# Swapping side chains on a nanobody against an IS200-like transposase

The target was the Transposase IS200 like protein from Maioricimonas rarisocia.

Target sequence: MSDRRRILDDRLYCHFVTFSCHRRRRLLDLDQPKRILLGQRNDQLDRQNARCVGFVVMPDHVHAVVWFPEAGQLSRFMHGWKRLSSYAIRDWYRRPTTVAGTSPSLPPAWHAEEYG

Starting nanobody, numbered sequentially along the chain: QVQLQESGGGLVQAGGSLRLSCAASGGTSNIFGMGWFRQAPGKEREFVAASFLDDGSTYYADSVRGRFTISRDNAKNTVYLEMNSLKPEDTAVYYCAAYALIYRGGILRGAEVFWGQGTQVTVSS

Co-folded model of the target and the binder:
Amino acid sequence: MSDRRRILDDRLYCHFVTFSCHRRRRLLDLDQPKRILLGQRNDQLDRQNARCVGFVVMPDHVHAVVWFPEAGQLSRFMHGWKRLSSYAIRDWYRRPTTVAGTSPSLPPAWHAEEYG
Amino acid sequence: QVQLQESGGGLVQAGGSLRLSCAASGGTSNIFGMGWFRQAPGKEREFVAASFLDDGSTYYADSVRGRFTISRDNAKNTVYLEMNSLKPEDTAVYYCAAYALIYRGGILRGAEVFWGQGTQVTVSS
């Protein structure tokens, strides 16, 4: 019953997605990581001719509802969004002027759903 | 909660036209879009068209672009599918869909699709 209310089927074109920061770090407490996340989301929406109709950023995880005009777009969207945002967020934290003062070999930003 | 009622299906000759209607009732405040899907015998349900409430954007499957038009009633909660230049391949049960956001405690927690019971469209050659 409850599983039928979730939009997990690629054929439905509308999907609720969530992903968490690796090891539940609060990477999204600062404004710039949030801006990076949103910017990469918007780039992927444009590339996929897609819509984000709901969006919540919490300090350690993200919720979104996304809609696609064709079946099978979700995996490409999520791959691009998570990989590019992870790279850019880690790059920002590595900069010497960043408040966090992080090391160059930071782990990925997001928990790996396919390997975890 | 949300209930959808389709109407307007029937039998039509190839090249003809039909207009489907779908009225939404019940708790409709979280609906952000409405659309149409279809399912032919032995095939999976496929997307036909969608209209979004915020800006009126419309989307169509490639197989119907230029022949079908989705529109909304100014009174809200009713969506139409105007089907022109119908082909036998358009024969299917057409389902209305409504997309809604799910909030719990004011926080976005999911999305839900409500389905109508469907209306048969049959295009004879």

Every structure and binding outcome described here was computed rather than measured.

## F32L and L101V

With F32L in CDR1 and L101V in CDR3, the predicted verdict for binding was an impairment. Both swaps made a hydrophobic side chain smaller. Neither the starting nanobody nor the variant could be placed reliably on the target, so there were no contacts to explain the result. The starting design remained the parent, the best design so far and the base for the next swap.

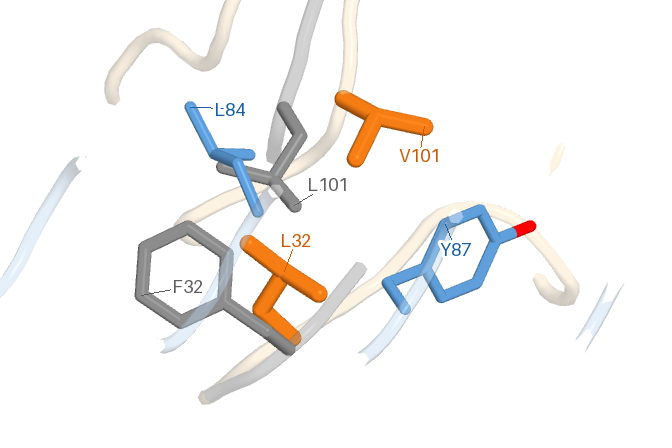
F32L and L101V near target L84 and Y87, with the old binder laid onto the new pose (old side chains gray, new ones orange, target residues blue). Only one of the repeated predictions is pictured each time, with dashes for its possible hydrogen bonds; the description keeps to bonds found in a majority of the models.

## F52Y

Compared with the parent, F52Y in CDR2 produced looser predicted binding. The swap added a hydroxyl to an aromatic ring, but with the binding position still uncertain, its effect could not be traced. F52 stayed.

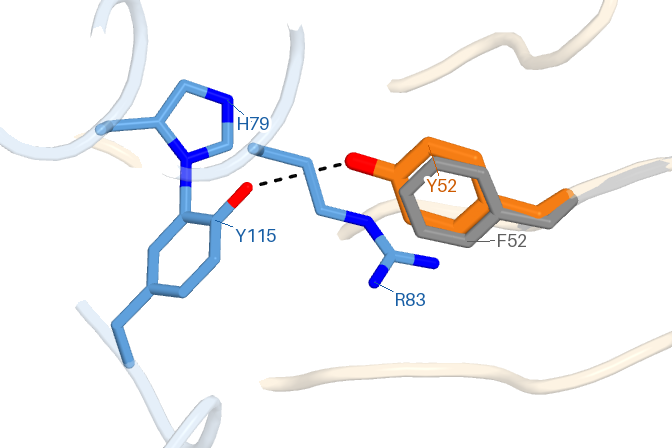
F52Y near target H79, R83 and Y115, with the old binder laid onto the new pose.

## E112Y

The nanobody with E112Y in CDR3 was a weaker predicted hit than the parent. Trading a negative charge for an aromatic ring still left it without a well-defined place on the target, and the swap was dropped.

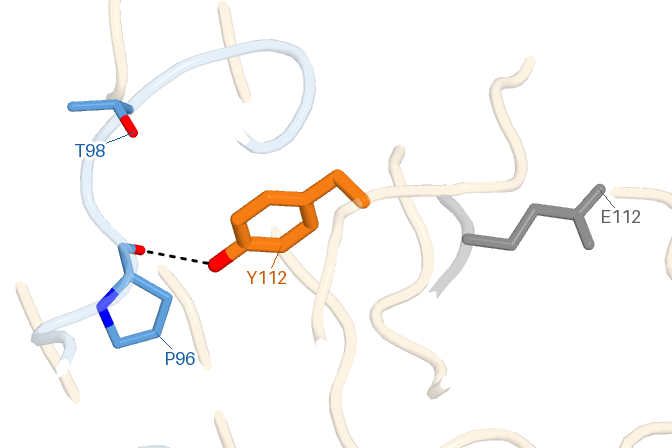
E112Y near target P96 and T98, with the old binder laid onto the new pose.

## G33L

G33L in CDR1 was predicted to leave the nanobody binding far more tightly. The model now settled on a definite pose, although the new leucine only grazed target L12. So light a touch hardly explains so large a change. Glycine allows a backbone unusual freedom, and leucine may have steadied the loop or supported the side chains around it. This variant became the parent.

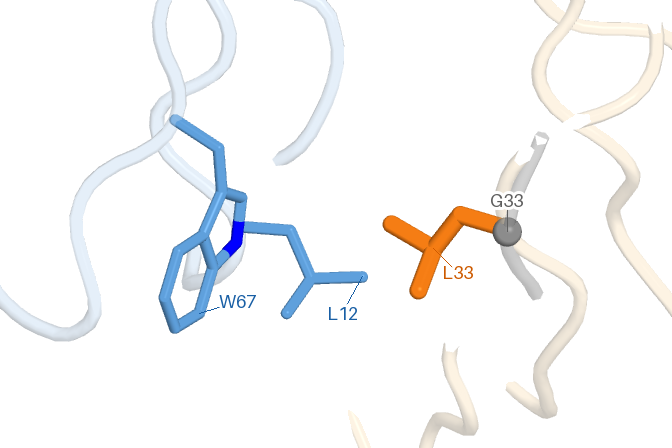
G33L with target L12 and W67.

## A111F

A111F in CDR3 was a predicted gain for binding. The alanine had rested against target V65 alone. Phenylalanine kept that contact and also reached target R11, C14 and H15, which suggests that its broad ring covered surface a methyl group had left exposed. The swap was carried forward alongside G33L.

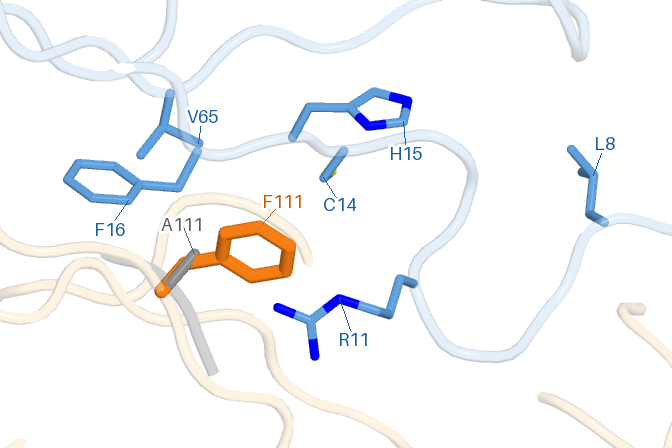
A111F with target L8, R11, C14, H15, F16 and V65.

## L108F

When L108F was introduced in CDR3, the modelled verdict was a large impairment. The leucine had nestled against two target strands, at G54, F55 and V56 and at H63, A64 and V65, with a backbone hydrogen bond to H63. Phenylalanine picked up target F16 but lost F55, A64 and the hydrogen bond.

Glycine has no side chain, so target G54 plausibly leaves a hollow that suits leucine's branched tip. A larger, rigid ring may have been unable to sit as closely. L108 stayed.

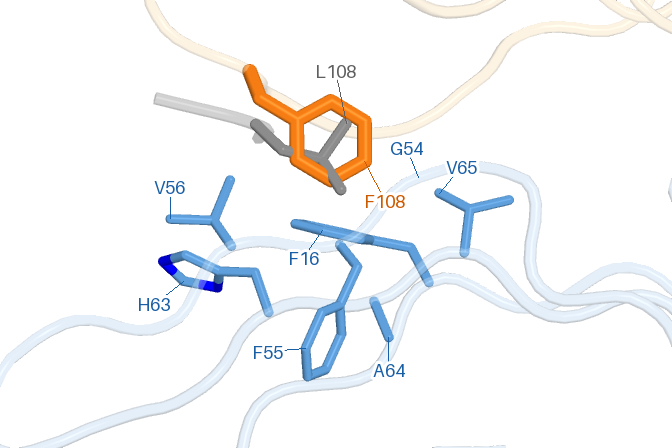
L108F with target F16, G54, F55, V56, H63, A64 and V65.

## F52Y with L33 and F111 in place

Against this parent, F52Y produced far looser predicted binding. The binder's F52 had lain against target R51, V53 and W67, and with tyrosine the nanobody no longer had a reliable pose at all. A hydroxyl needs both room and a hydrogen-bond partner, and this spot may have lacked one or both. The swap was rejected.

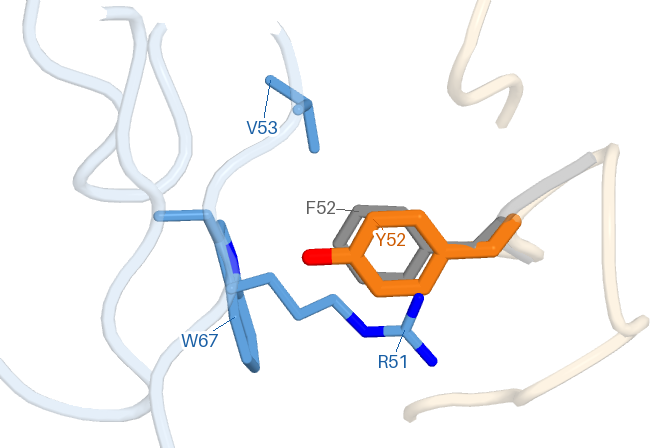
F52Y with target R51, V53 and W67, the variant laid onto the earlier design's pose.

## G110L

The variant with G110L in CDR3 was a comparable hit to the parent in the predictions. Glycine had brushed target F16 and V65, and leucine merely brushed F16. The added hydrophobic bulk apparently found little to bury itself against, and the parent was unchanged.

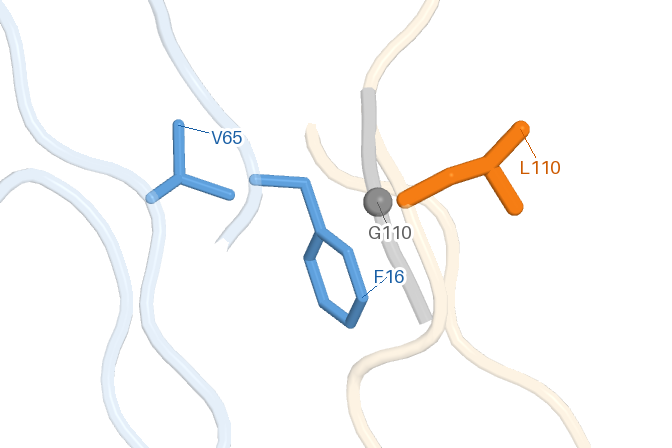
G110L with target F16 and V65.

## D55Y and G110W

Together, D55Y in CDR2 and G110W in CDR3 were predicted to leave the nanobody binding about as tightly as before. The binder's D55 had formed a salt bridge with target R51. Tyrosine leaned on that arginine instead, and the neighboring binder D54 lost its own bridge to it. Tryptophan at 110 made only the same glancing contacts with target F16 and V65 as glycine had.

Ring contact with the arginine may have made up for the lost charge pairing, though the two swaps could also have offset each other. Neither was kept.

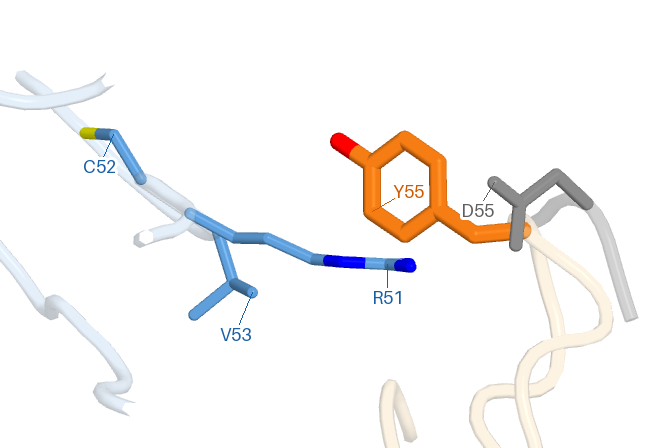
D55Y with target R51, C52 and V53.

## L101Y

L101Y in CDR3 was a predicted loss for binding. Leucine had fitted against target V53, G54 and V65. Tyrosine held on to V53 and hydrogen-bonded to its backbone, but gave up the rest.

The changes spread further. Binder F32 gained contact with target V65 and binder W115 with target L12, while binder L108 came away from target F55 and A64, and binder F111 from target R11. The new hydrogen bond seemingly did not repay the disturbed hydrophobic fit, so L101 stayed.

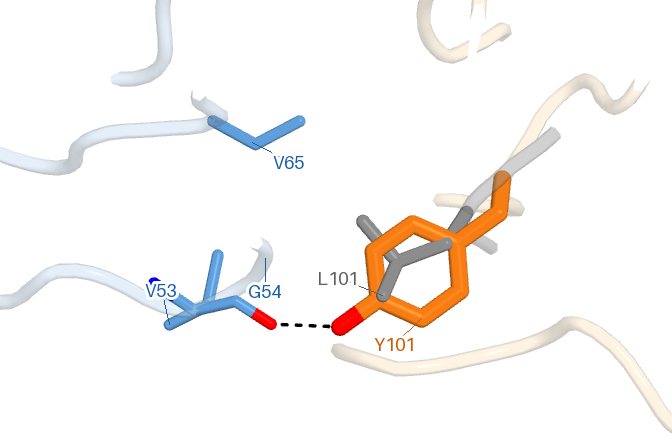
L101Y with target V53, G54 and V65.

## A50F and I107V

With A50F in CDR2 and I107V in CDR3, the predicted verdict was an improvement. Alanine 50 had only skimmed target L12, whereas phenylalanine settled against target Y13 and W67. Position 107 remained peripheral, its light contacts moving from target M58 and H63 to V56 and H63.

Elsewhere, binder E44 gained a salt bridge with target R11, and binder V113 and W115 closed on target L12. Binder F37 lost contact with L12, and binder F111 with R11. The new aromatic contacts offer a plausible explanation, but neither swap was tested alone, so the credit belongs to the pair. Both entered the parent.

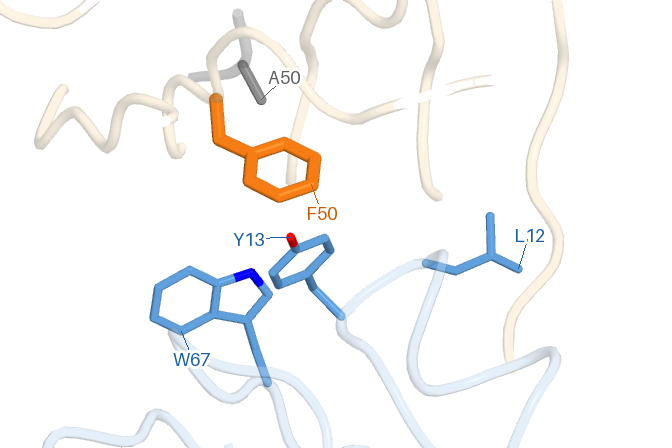
A50F with target L12, Y13 and W67.

## Y59F

Compared with the new parent, Y59F in CDR2 produced roughly equivalent predicted binding. Both rings lay against target W67, and phenylalanine also reached target P69. The hydroxyl therefore appeared to matter little here, in contrast to position 52. The parent kept Y59.

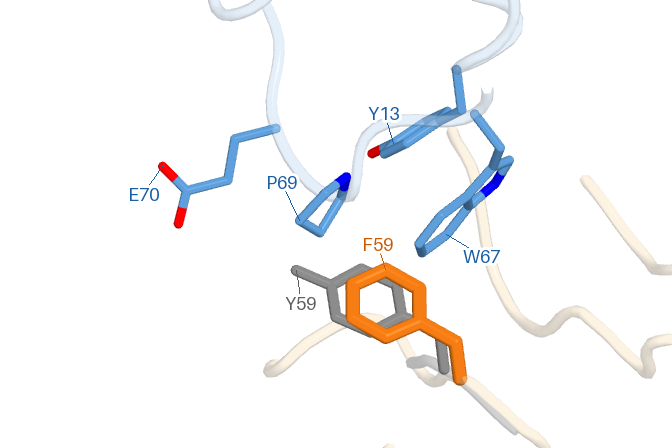
Y59F with target Y13, W67, P69 and E70.

## V113I

The nanobody with V113I in CDR3 was a weaker predicted hit. Isoleucine touched target L12 just as valine had, but binder Y99 lost its side-chain contact with that leucine. The extra carbon may have crowded a neighbor in a cluster that was already well filled. V113 stayed.

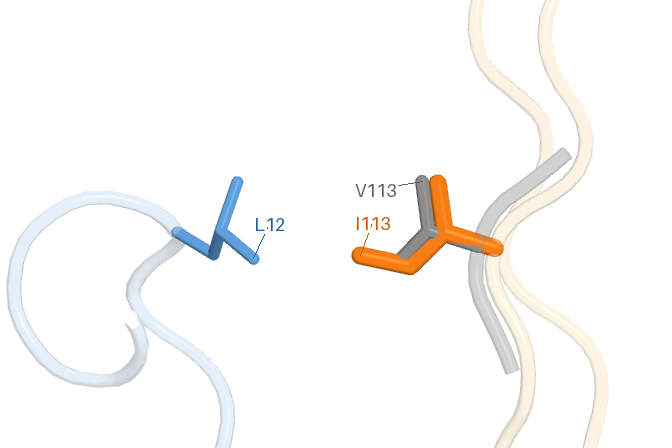
V113I with target L12.

## F32G and D55G

F32G in CDR1 and D55G in CDR2 were predicted to leave the nanobody binding less tightly. The binder's F32 had covered target C14 and V53, while glycine made only faint contact with V53. Removing the side chain at 55 ended its salt bridge with target R51 and left no lasting contact.

Binder L33 gained contact with target V53, but binder D54 lost its bridge to R51, binder Y99 its hydrogen bond to the backbone of target L12, and binder V113 its contact with L12. Lost packing, lost charge pairing and floppier loops could all have contributed, and the blame could not be divided between the swaps. Both were discarded.

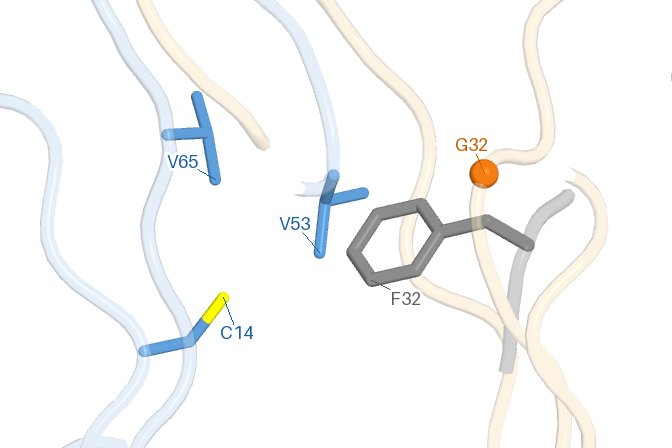
F32G with target C14, V53 and V65.

## S57Y

S57Y in CDR2 was a loss for modelled binding. Serine had hydrogen-bonded to target R51, and tyrosine replaced that bond with ring contacts to target R51 and W67. Meanwhile, binder F47 and F50 both lost target Y13, and binder E44 lost its salt bridge with target R11. The bulky ring may have nudged this face of the nanobody out of position. S57 was retained.

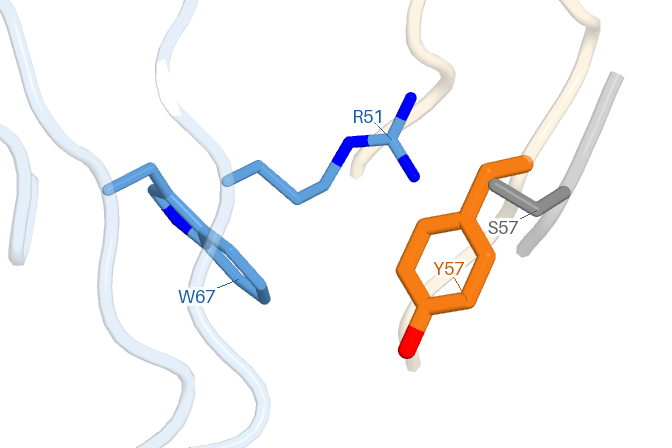
S57Y with target R51 and W67.

## F52Y with F50 and V107 in place

When F52Y was introduced into this parent, the predicted verdict was a large impairment. Phenylalanine had sat against target R51 and W67, and tyrosine once more left the model unable to place the nanobody with confidence. The result fitted the idea that this position has no place for a hydroxyl, and F52 stayed.

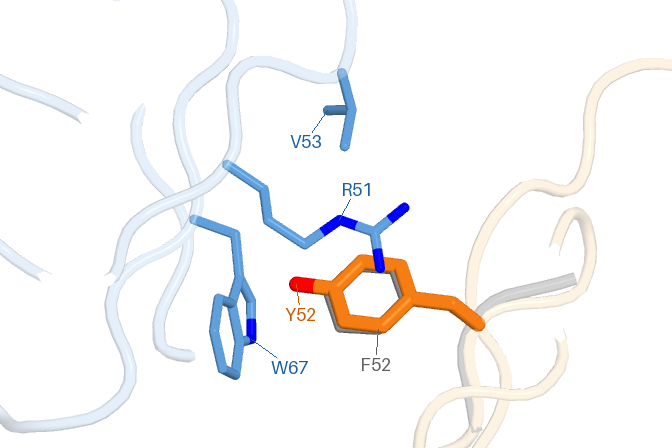
F52Y with target R51, V53 and W67, the variant laid onto the earlier design's pose.

## F111L

Compared with the parent, F111L in CDR3 produced looser predicted binding. In this parent, the phenylalanine spanned target C14, H15, F16 and V65, and leucine reached all but F16. Binder V107 gained firmer contact with target V56, while binder V113 lost target L12. Since alanine had also fared worse than phenylalanine, this patch seemed to reward a broad aromatic ring. F111 stayed.

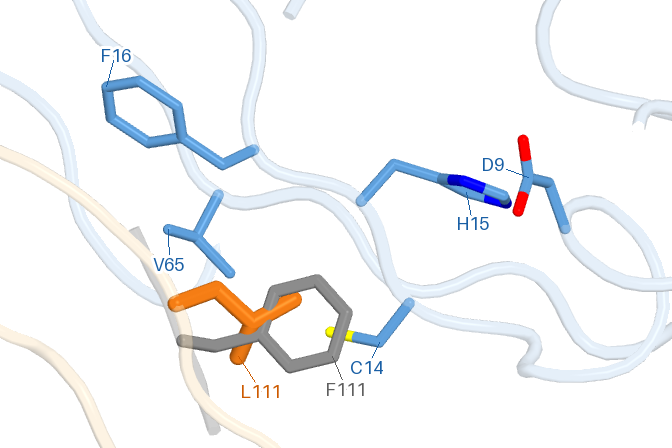
F111L with target D9, C14, H15, F16 and V65.

## What this target wants from a binder

The best design overall carried G33L, A50F, I107V and A111F. It had a confidently modelled interface and far better predicted binding than the starting nanobody.

Final sequence: QVQLQESGGGLVQAGGSLRLSCAASGGTSNIFLMGWFRQAPGKEREFVAFSFLDDGSTYYADSVRGRFTISRDNAKNTVYLEMNSLKPEDTAVYYCAAYALIYRGGVLRGFEVFWGQGTQVTVSS

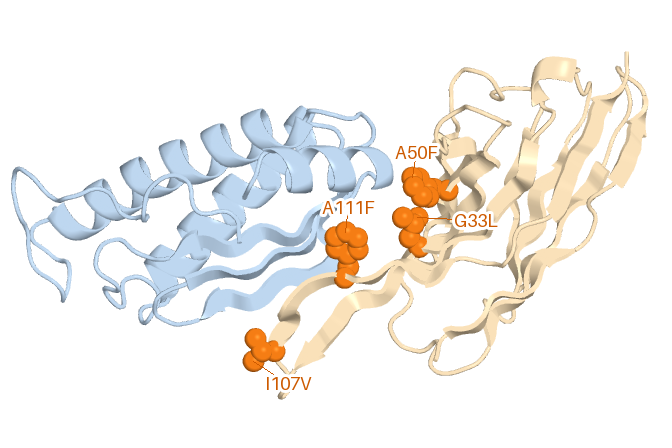
The whole final complex, with the target in pale blue, the binder in pale orange and the side chains that differ from the start as orange spheres.

The predictions favor closely fitted hydrophobic side chains over the target's strands. Binder L101 and L108 covered the patch around target V53, G54, V56 and V65, and leucine beat the aromatic tried at each position. Next door, target C14, H15 and F16 were best served by phenylalanine at binder 111, while binder F32 covered target C14 and V53. Leucine was strongly favored over glycine at binder 33, perhaps for shaping the loop.

Around target Y13 and W67, the predictions favor a set of rings, supplied by binder F47, F50, F52 and Y59. Position 52 needed phenylalanine rather than tyrosine, while 59 accepted either. Target L12 was enclosed by binder Y99, V113 and W115, with Y99 also hydrogen-bonding to its backbone.

The target's arginines took polar partners: binder E44 for R11, and binder D54, D55 and S57 for R51. The small serine was preferred to tyrosine at 57, although the aspartate bridges were lost in one variant at no clear predicted cost.

The predictions argue against a hydroxyl at binder 52, extra bulk at 57, 101, 108 or 113, a smaller side chain at 111, and glycines at 32 and 55 together. Enlarging 110 brought no evident benefit. Added size was most promising where a small residue faced uncovered target surface, and tended to cost predicted binding where the fit was already close.